The target is a BON domain protein from Posidoniimonas.

Target sequence: MNGVANSVVPRPTPQTLVRLARTRIEHNDHFAGHLESVEVTYCEGSVVLSGRVPSFYLKSVLQTAVGPLPAGCRVENRVDVVCCGGLSSPSPSRD

Starting nanobody, numbered sequentially along the chain: QVQLVESGGGLVQAGGSLRLSCAASGATFSNFDMTWFRQAPGKEREFVAAVRKNRGSTTYLPSVKGRFTISRDNAKNTVYLQMSSLKPEDTAVYYCGGFYSSGYDWGGSREYWGQGTQVTVSS

Computed backbone of the complex, before any changes:
């Protein structure tokens, strides 16, 4: 058996993609100590982000921290924004 | 009481440049992550750029990376968005945002937004 893999680049598994996404989130200072608030799963070719954050800013930072994944894997951001200091009214589209 | 006031928007030809400013008042600016979002008519609000309170590291929407630069001047409580190589797709109301967190617990987090400044890029 020839275990030589120098002519074949391993495709990332769903587990590898999820771990990569989680590692990138863990590297971001905003989420240190809050990793239980965010779930990373894999569904039908996409890495799915879910859970709860307190602001639209953090939802966007989460997406950006994960960034592009290998093999063209898509990232779907399904994180809920919950209780931004009790204020939902000062959204970017309103004063 | 935190207030954010954007300025510098306007009409510009494709390929042109604009510099947006956001003046913050009512809090210590150095404790805030500062951000720009934009919203075009009929579209969802879109993250553009952020600059963190610590070390000043920056993050960009991929479609603007290399064309837009966010920066902050803590002494002036001001954040800037330098936009170059503008495209009609960049047309939107641009909002300045500030995010405060007391550290390890999100219970004290606050998010503040300005009223926006219009950027229109004509072809």
């Amino acid at each position: 058996m020839n275990g030589v893999a120098n002519s074949v680049v391993p495709r990332p598994t769903p587990q590898t993609l999820v771990r990569l996404a989680r590692t990138r989130i863990e590297h971001n200072d905003h989420f240190a100590g809050h990793l239980e608030s965010v779930e990373v799963t894999y569904c039908e070719g996409s890495v799915v982000l879910s859970g709860r954050v307190p602001s639209f800013y953090l939802k966007s930072v989460l997406q950006t921290a994960v960034g592009p994944l290998p093999a063209g894997c898509r990232v779907e951001n399904r994180v809920d924004v919950v209780c931004c200091g009790g204020l939902s009214s000062p959204s970017p589209s309103r004063d | 009481q935190v207030q954010l006031v954007e300025s510098g928007g306007g009409l510009v030809q494709a390929g042109g440049s604009l510099r947006l400013s956001c003046a913050a008042s009512g809090a210590t600016f150095s404790n805030f992550d500062m951000t720009w979002f934009r919203q075009a008519p009929g579209k969802e609000r879109e993250f553009v750029a952020a600059v963190r309170k610590n070390r000043g590291s920056t993050t960009y929407l991929p479609s603007v990376k290399g064309r837009f630069t966010i920066s902050r001047d803590n002494a002036k409580n001001t954040v800037y968005l330098q936009m170059s190589s503008l495209k009609p797709e960049d047309t939107a109301v641009y909002y300045c945002g500030g995010f405060y967190s007391s550290g390890y617990d999100w219970g004290g987090s606050r998010e503040y937004w300005g009223q926006g400044t219009q950027v229109t890029v004509s072809s």

All structures and binding changes were predicted computationally, and none was confirmed by measurement.

## Variant 1: Gly103 and Ser109

The binder's CDR3 received two swaps, Gly103 to Leu and Ser109 to Gly. Gly103 had grazed target His34, and Ser109 had rested against target Pro54. The pair was predicted to be strongly affinity-reducing. No reliable binding arrangement emerged, perhaps because moving a glycine altered where the loop could bend.

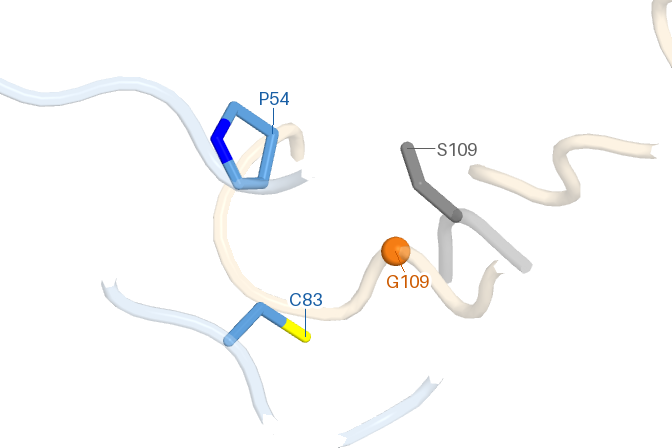
Ser109 to Gly near target Pro54 and Cys83, with the old side chain gray, the new one orange and target residues blue. Here and below, any dashes link polar atoms that lie close in one sampled model; only those that persist from model to model count as bonds in the text.

## Variant 2: Glu111

Glu111 to Val replaced a CDR3 residue that lay against target Ser55 and Phe56 and hydrogen-bonded to the backbone of Phe56 and Tyr57. The change hurt predicted binding badly, leaving no dependable complex. Backbone NH groups at the start of a helix welcome a carboxylate, and valine presumably left them without a partner.

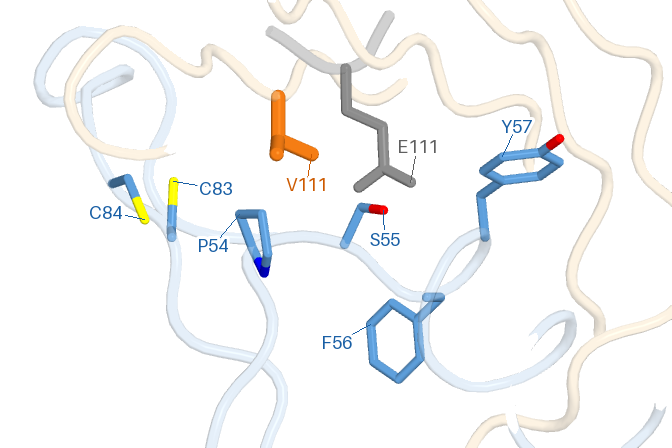
Glu111 to Val beside target Ser55, Phe56 and Tyr57.

## Variant 3: Arg52 and Trp106

The binder's Arg52 to Met in CDR2 accompanied Trp106 to Phe in CDR3. Arg52 had touched target His30. Trp106 had nestled among target Phe31, His34, Ser37, Val53, Pro54 and Leu58, hydrogen-bonding to His34. By the model's reckoning, this was a far weaker binder than the parent, and its placement was uncertain. Both swaps removed hydrogen-bond donors, and the smaller ring may have underfilled the pocket.

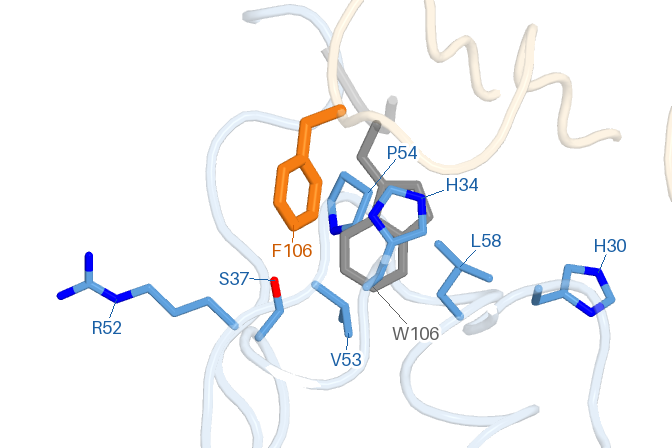
Trp106 to Phe, overlaid on the parent's pose, near target His34, Val53, Pro54 and Leu58.

## Variant 4: Tyr104

Tyr104 to Gly removed a CDR3 ring that had only brushed target His34. The swap was predicted to be affinity-enhancing, and this variant became the parent. The backbone of Gly104 hydrogen-bonded to His34, while binder Trp106 lost its own bond to that residue. Framework Trp113 gained contact with target Phe56 and Pro90. Glycine's flexibility probably let the main chain approach more closely.

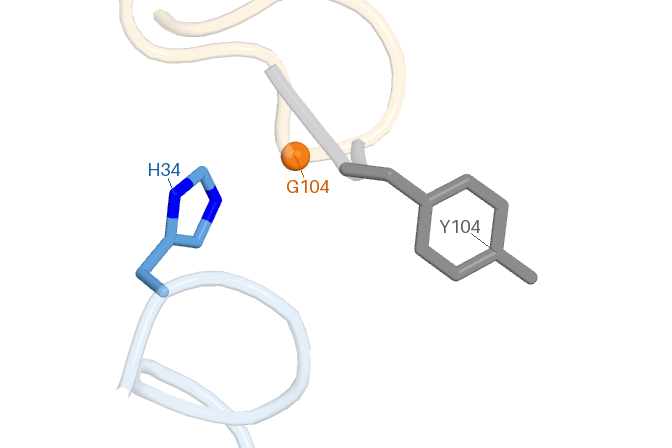
Tyr104 to Gly beside target His34.

## Variant 5: Ser109 and Arg110

Ser109 to Gly was paired with Arg110 to Pro in CDR3. The serine had lightly touched target Pro54, Cys84 and Gly85, and the arginine had leaned on Gly85 and Leu87. The changes hurt predicted binding severely, and no trustworthy arrangement was found. A flexible glycine beside a rigid proline may have distorted the stretch leading into binder Glu111.

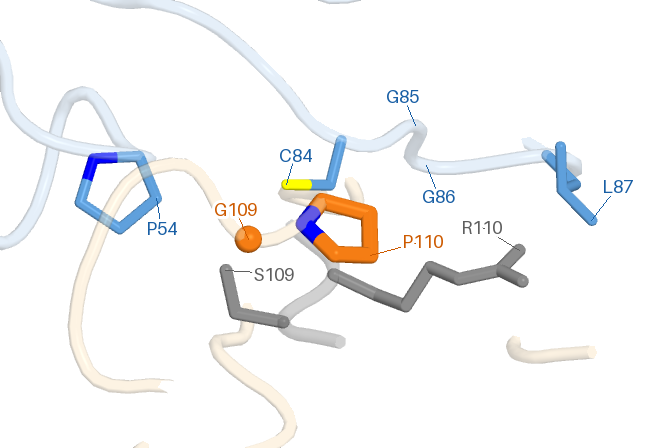
Ser109 to Gly and Arg110 to Pro, overlaid on the parent's pose, near target Pro54, Gly85 and Leu87.

## Variant 6: Trp106 and Arg110

Trp106 to Gln and Arg110 to Phe changed the binder's pocket-filling ring and its contact with target Gly85 and Leu87. The model rated this a weaker binder than the parent. Gln106 made no lasting contact, Phe110 met target Gly86, and binder Gly104 lost its bond to His34. Framework Phe47 gained target Val61 and Thr64, but that apparently could not make up for the vacated pocket.

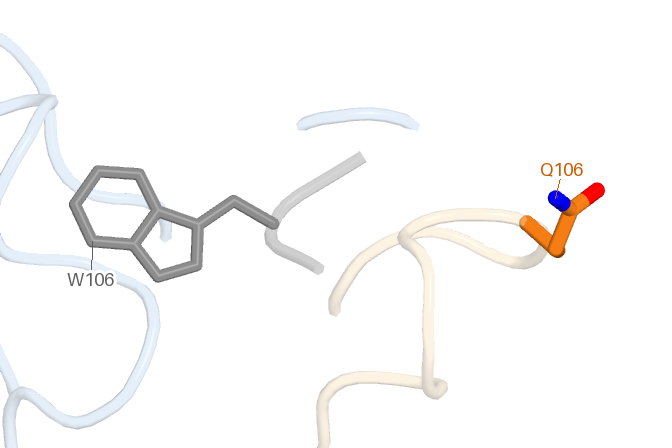
Trp106 to Gln, with the parent overlaid on the new pose and no target residue close enough to draw.

## Variant 7: Asn31 and Thr35

CDR1 received Asn31 to Leu and Thr35 to Phe. Asn31 had no consistent target contact, whereas Thr35 touched target Tyr57. The pair was predicted to be affinity-enhancing, and both swaps were carried forward. Leu31 also made no consistent contact, Phe35 lay against Tyr57, and binder Glu111 gained a hydrogen bond to target Ser55. Broader aromatic contact is a plausible explanation, although neither swap was tried alone.

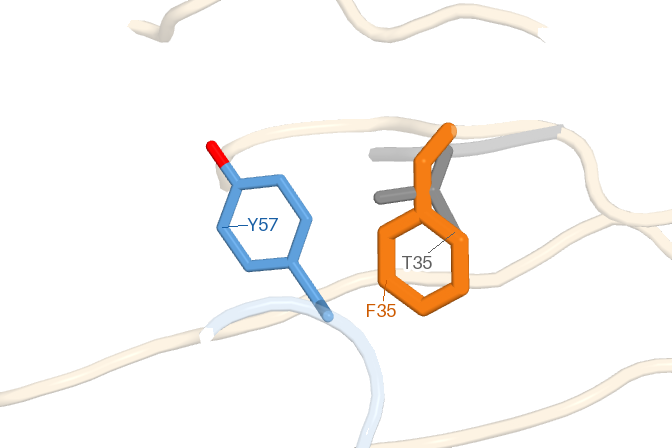
Thr35 to Phe beside target Tyr57.

## Variant 8: Asp33 and Arg110

Asp33 to Gln in CDR1 came with Arg110 to Lys in CDR3. Asp33 had hydrogen-bonded to target His30 and Tyr57, and Arg110 had rested on target Gly85. The changes hurt predicted binding. Gln33 touched His30 and Tyr57 without bonding to either, and Lys110 only skimmed Gly85. The longer, neutral amide may have fitted poorly where the short carboxylate had sat.

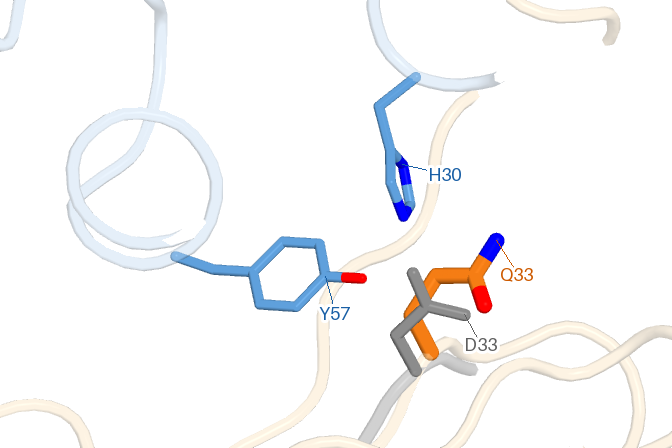
Asp33 to Gln near target His30 and Tyr57.

## Variant 9: Glu111

Glu111 to Lys reversed the charge of the binder residue bonded to target Ser55 and the backbone of Phe56 and Tyr57. By the model's reckoning, the variant bound more weakly than the parent. The binder shifted, and Lys111 touched target Ser55, Cys84 and Asp95 without those bonds. Like valine, lysine cannot accept hydrogen bonds through its side chain, which likely explains the decline.

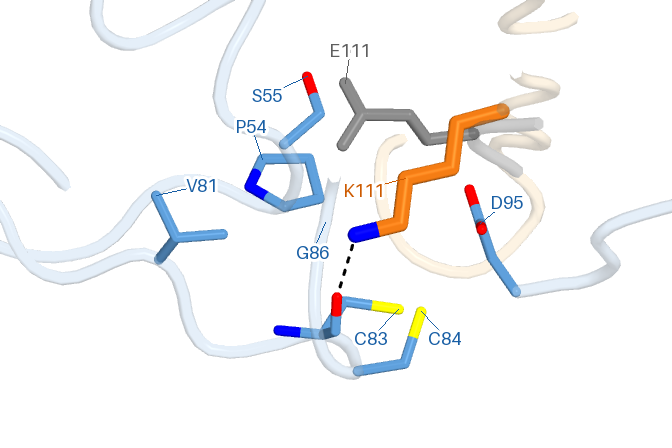
Glu111 to Lys near target Ser55, Cys84 and Asp95.

## Variant 10: Ala50 and Ser109

Ala50 to Phe in CDR2 was combined with Ser109 to Val in CDR3. Ala50 had touched target Tyr57, while Ser109 had just reached target Pro54, Cys84 and Gly85. The pair was predicted to be affinity-enhancing and gave the new parent.

The binder repositioned, with Phe50 spanning target Tyr57 and Val61 and Val109 settling against Pro54. Binder Phe47 gained target Thr64, and binder Phe99 and Trp106 made new contacts with target His30, although framework Phe37 left Tyr57. Either larger, nonpolar side chain could have improved the fit.

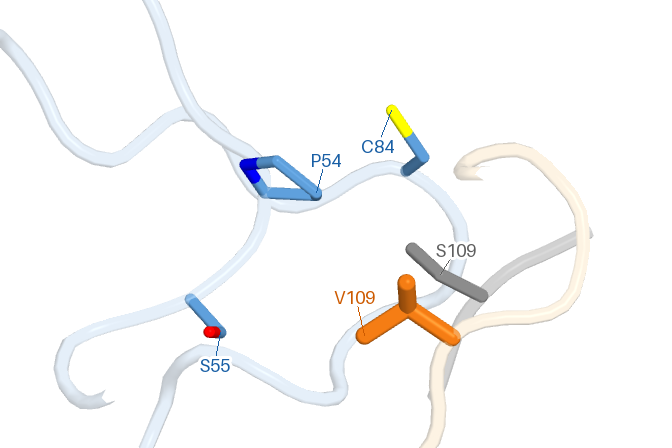
Ser109 to Val near target Pro54, Ser55 and Cys84.

## Variant 11: Asp33

Asp33 to Ser shortened the CDR1 residue bonded to target His30 and Tyr57. The change hurt predicted binding. Ser33 kept the contact and hydrogen bond with Tyr57 but lost His30. Since this swap stood alone, it suggested that bridging both target residues mattered.

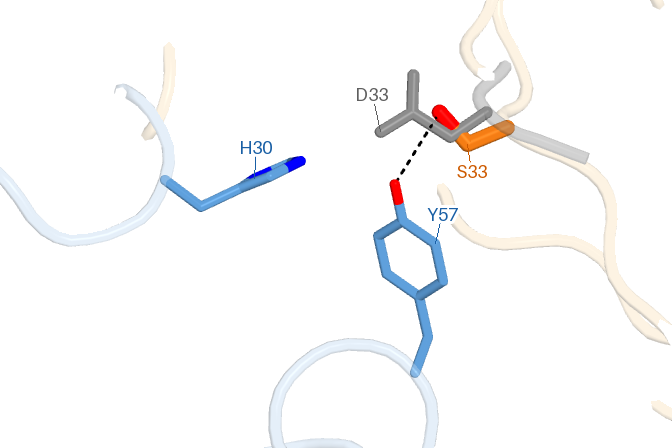
Asp33 to Ser near target His30 and Tyr57.

## Variant 12: Phe50 and Arg52

CDR2 received Phe50 to Gln and Arg52 to Phe. Phe50 had covered target Tyr57 and Val61, while Arg52 in this parent formed a salt bridge with target Asp29 and a hydrogen bond with His30. The model judged this a much weaker binder than the parent. Gln50 hydrogen-bonded to Tyr57 but lost Val61, and Phe52 merely grazed His30 and Tyr57. The swaps probably put polar and nonpolar chemistry where each was less suited.

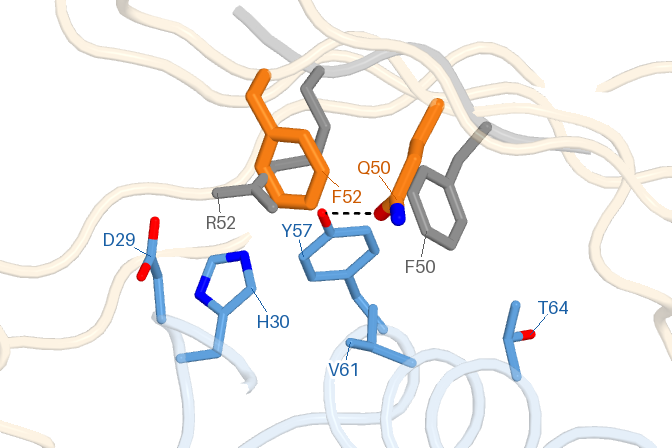
Phe50 to Gln and Arg52 to Phe near target Asp29, His30, Tyr57 and Val61.

## Variant 13: Arg52 and Glu111

Arg52 to Trp and Glu111 to Met replaced two charged binder residues, the first engaging target Asp29 and His30, the second Ser55, Phe56 and Tyr57. The pair was predicted to be strongly affinity-reducing. No credible complex formed, probably because neither replacement could reproduce the original polar interactions.

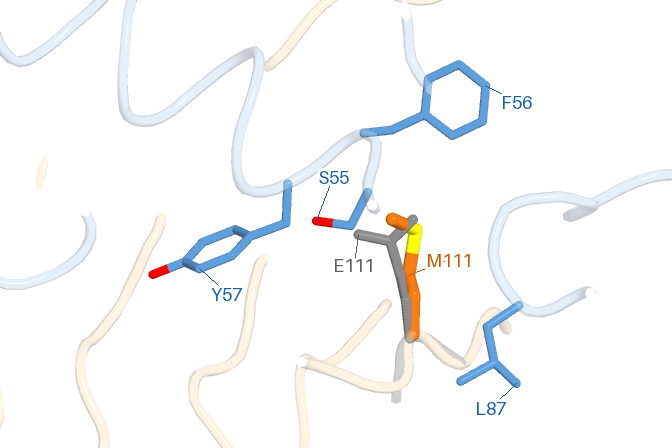
Glu111 to Met, overlaid on the parent's pose, near target Ser55, Phe56 and Tyr57.

## Variant 14: Phe50 and Phe99

Phe50 to Leu in CDR2 accompanied Phe99 to Trp in CDR3. Phe50 had touched target Tyr57 and Val61, and Phe99 had sat among His30, Ser55, Tyr57 and Leu58. The changes hurt predicted binding greatly. The binder shifted, Leu50 lost Val61, and binder Glu111 no longer lay against target Phe56. Trp99 kept its neighbors and added a hydrogen bond to Ser55. The contacts did not fully explain so large a drop, though the bulkier ring may have strained the fit.

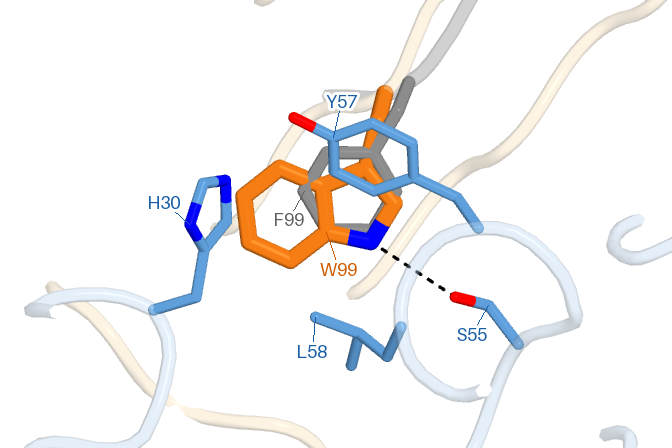
Phe99 to Trp among target His30, Ser55, Tyr57 and Leu58.

## Variant 15: Trp106

Trp106 to Ser removed the CDR3 ring from its pocket, where in this parent it also hydrogen-bonded to target His34 and the backbone of His30. By the model's reckoning, the variant was far weaker than the parent, with no reliable placement. This lone swap pointed to the tryptophan as an anchor, since serine has little of its bulk or reach.

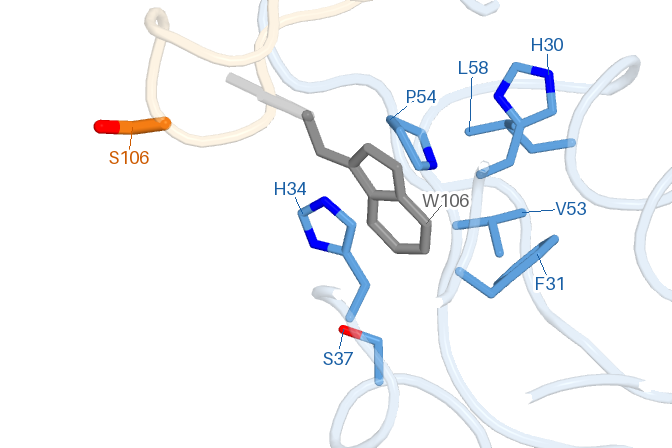
Trp106 to Ser, overlaid on the parent's pose, near target Phe31, His34, Val53 and Leu58.

## Variant 16: Phe35 and Trp106

The binder's Phe35 to Trp and Trp106 to His enlarged the ring against target Tyr57 and shrank the one in the pocket beside His34. The pair was predicted to be strongly affinity-reducing, and the complex could not be modelled dependably. Histidine may have been too small and polar for the pocket, and Trp35 may have crowded its neighbors.

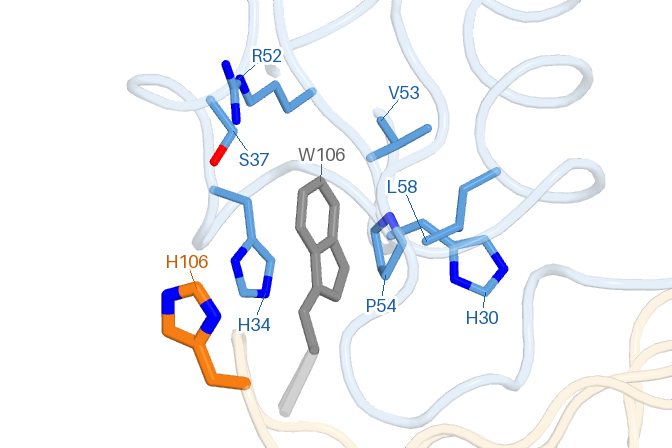
Trp106 to His, overlaid on the parent's pose, near target His30, His34, Val53 and Leu58.

## Variant 17: Asp33 and Arg110

Asp33 to Leu came with Arg110 to Asn. Binder Asp33 had bonded to target His30 and Tyr57, while Arg110 had no persistent contact in this parent. The changes hurt predicted binding sharply, leaving no convincing arrangement. Leucine's inability to hydrogen-bond was the likelier cause, in line with the other swaps at position 33.

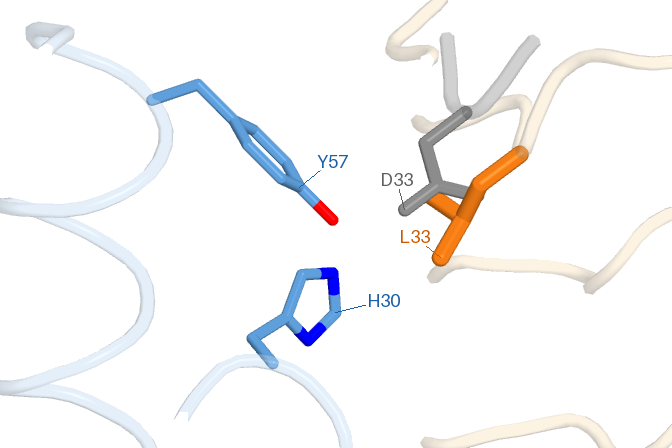
Asp33 to Leu near target His30 and Tyr57.

## What the target wants

Variant 10 was the best design, predicted to bind far better than the start through a confidently modelled interface. It carried Asn31 to Leu, Thr35 to Phe, Ala50 to Phe, Tyr104 to Gly and Ser109 to Val.

Final sequence: QVQLVESGGGLVQAGGSLRLSCAASGATFSLFDMFWFRQAPGKEREFVAFVRKNRGSTTYLPSVKGRFTISRDNAKNTVYLQMSSLKPEDTAVYYCGGFYSSGGDWGGVREYWGQGTQVTVSS

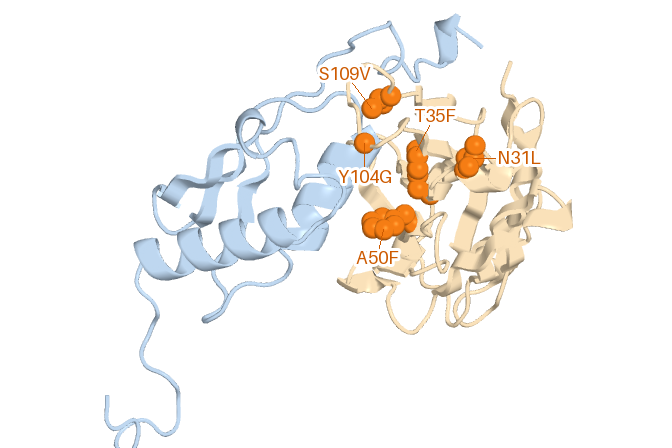
The final complex, with the target pale blue, the binder pale orange and side chains that differ from the start shown as orange spheres.

The predictions favored tryptophan at binder position 106, filling the pocket lined by target Phe31, His34, Val53, Pro54 and Leu58. They also favored phenylalanines at binder positions 35, 50 and 99 around target Tyr57, valine at 109 against target Pro54, and glycine at 104 with its backbone bonded to target His34. Support for positions 35, 50, 99 and 109 came only from paired swaps.

The favored polar contacts were specific: binder Asp33 bridging target His30 and Tyr57, binder Glu111 capping the helix at target Phe56, and binder Arg52 pairing with target Asp29, though Arg52 was never changed alone. The predictions argued against shrinking Trp106, removing these charges, or enlarging the rings at 35 and 99 in the combinations tried.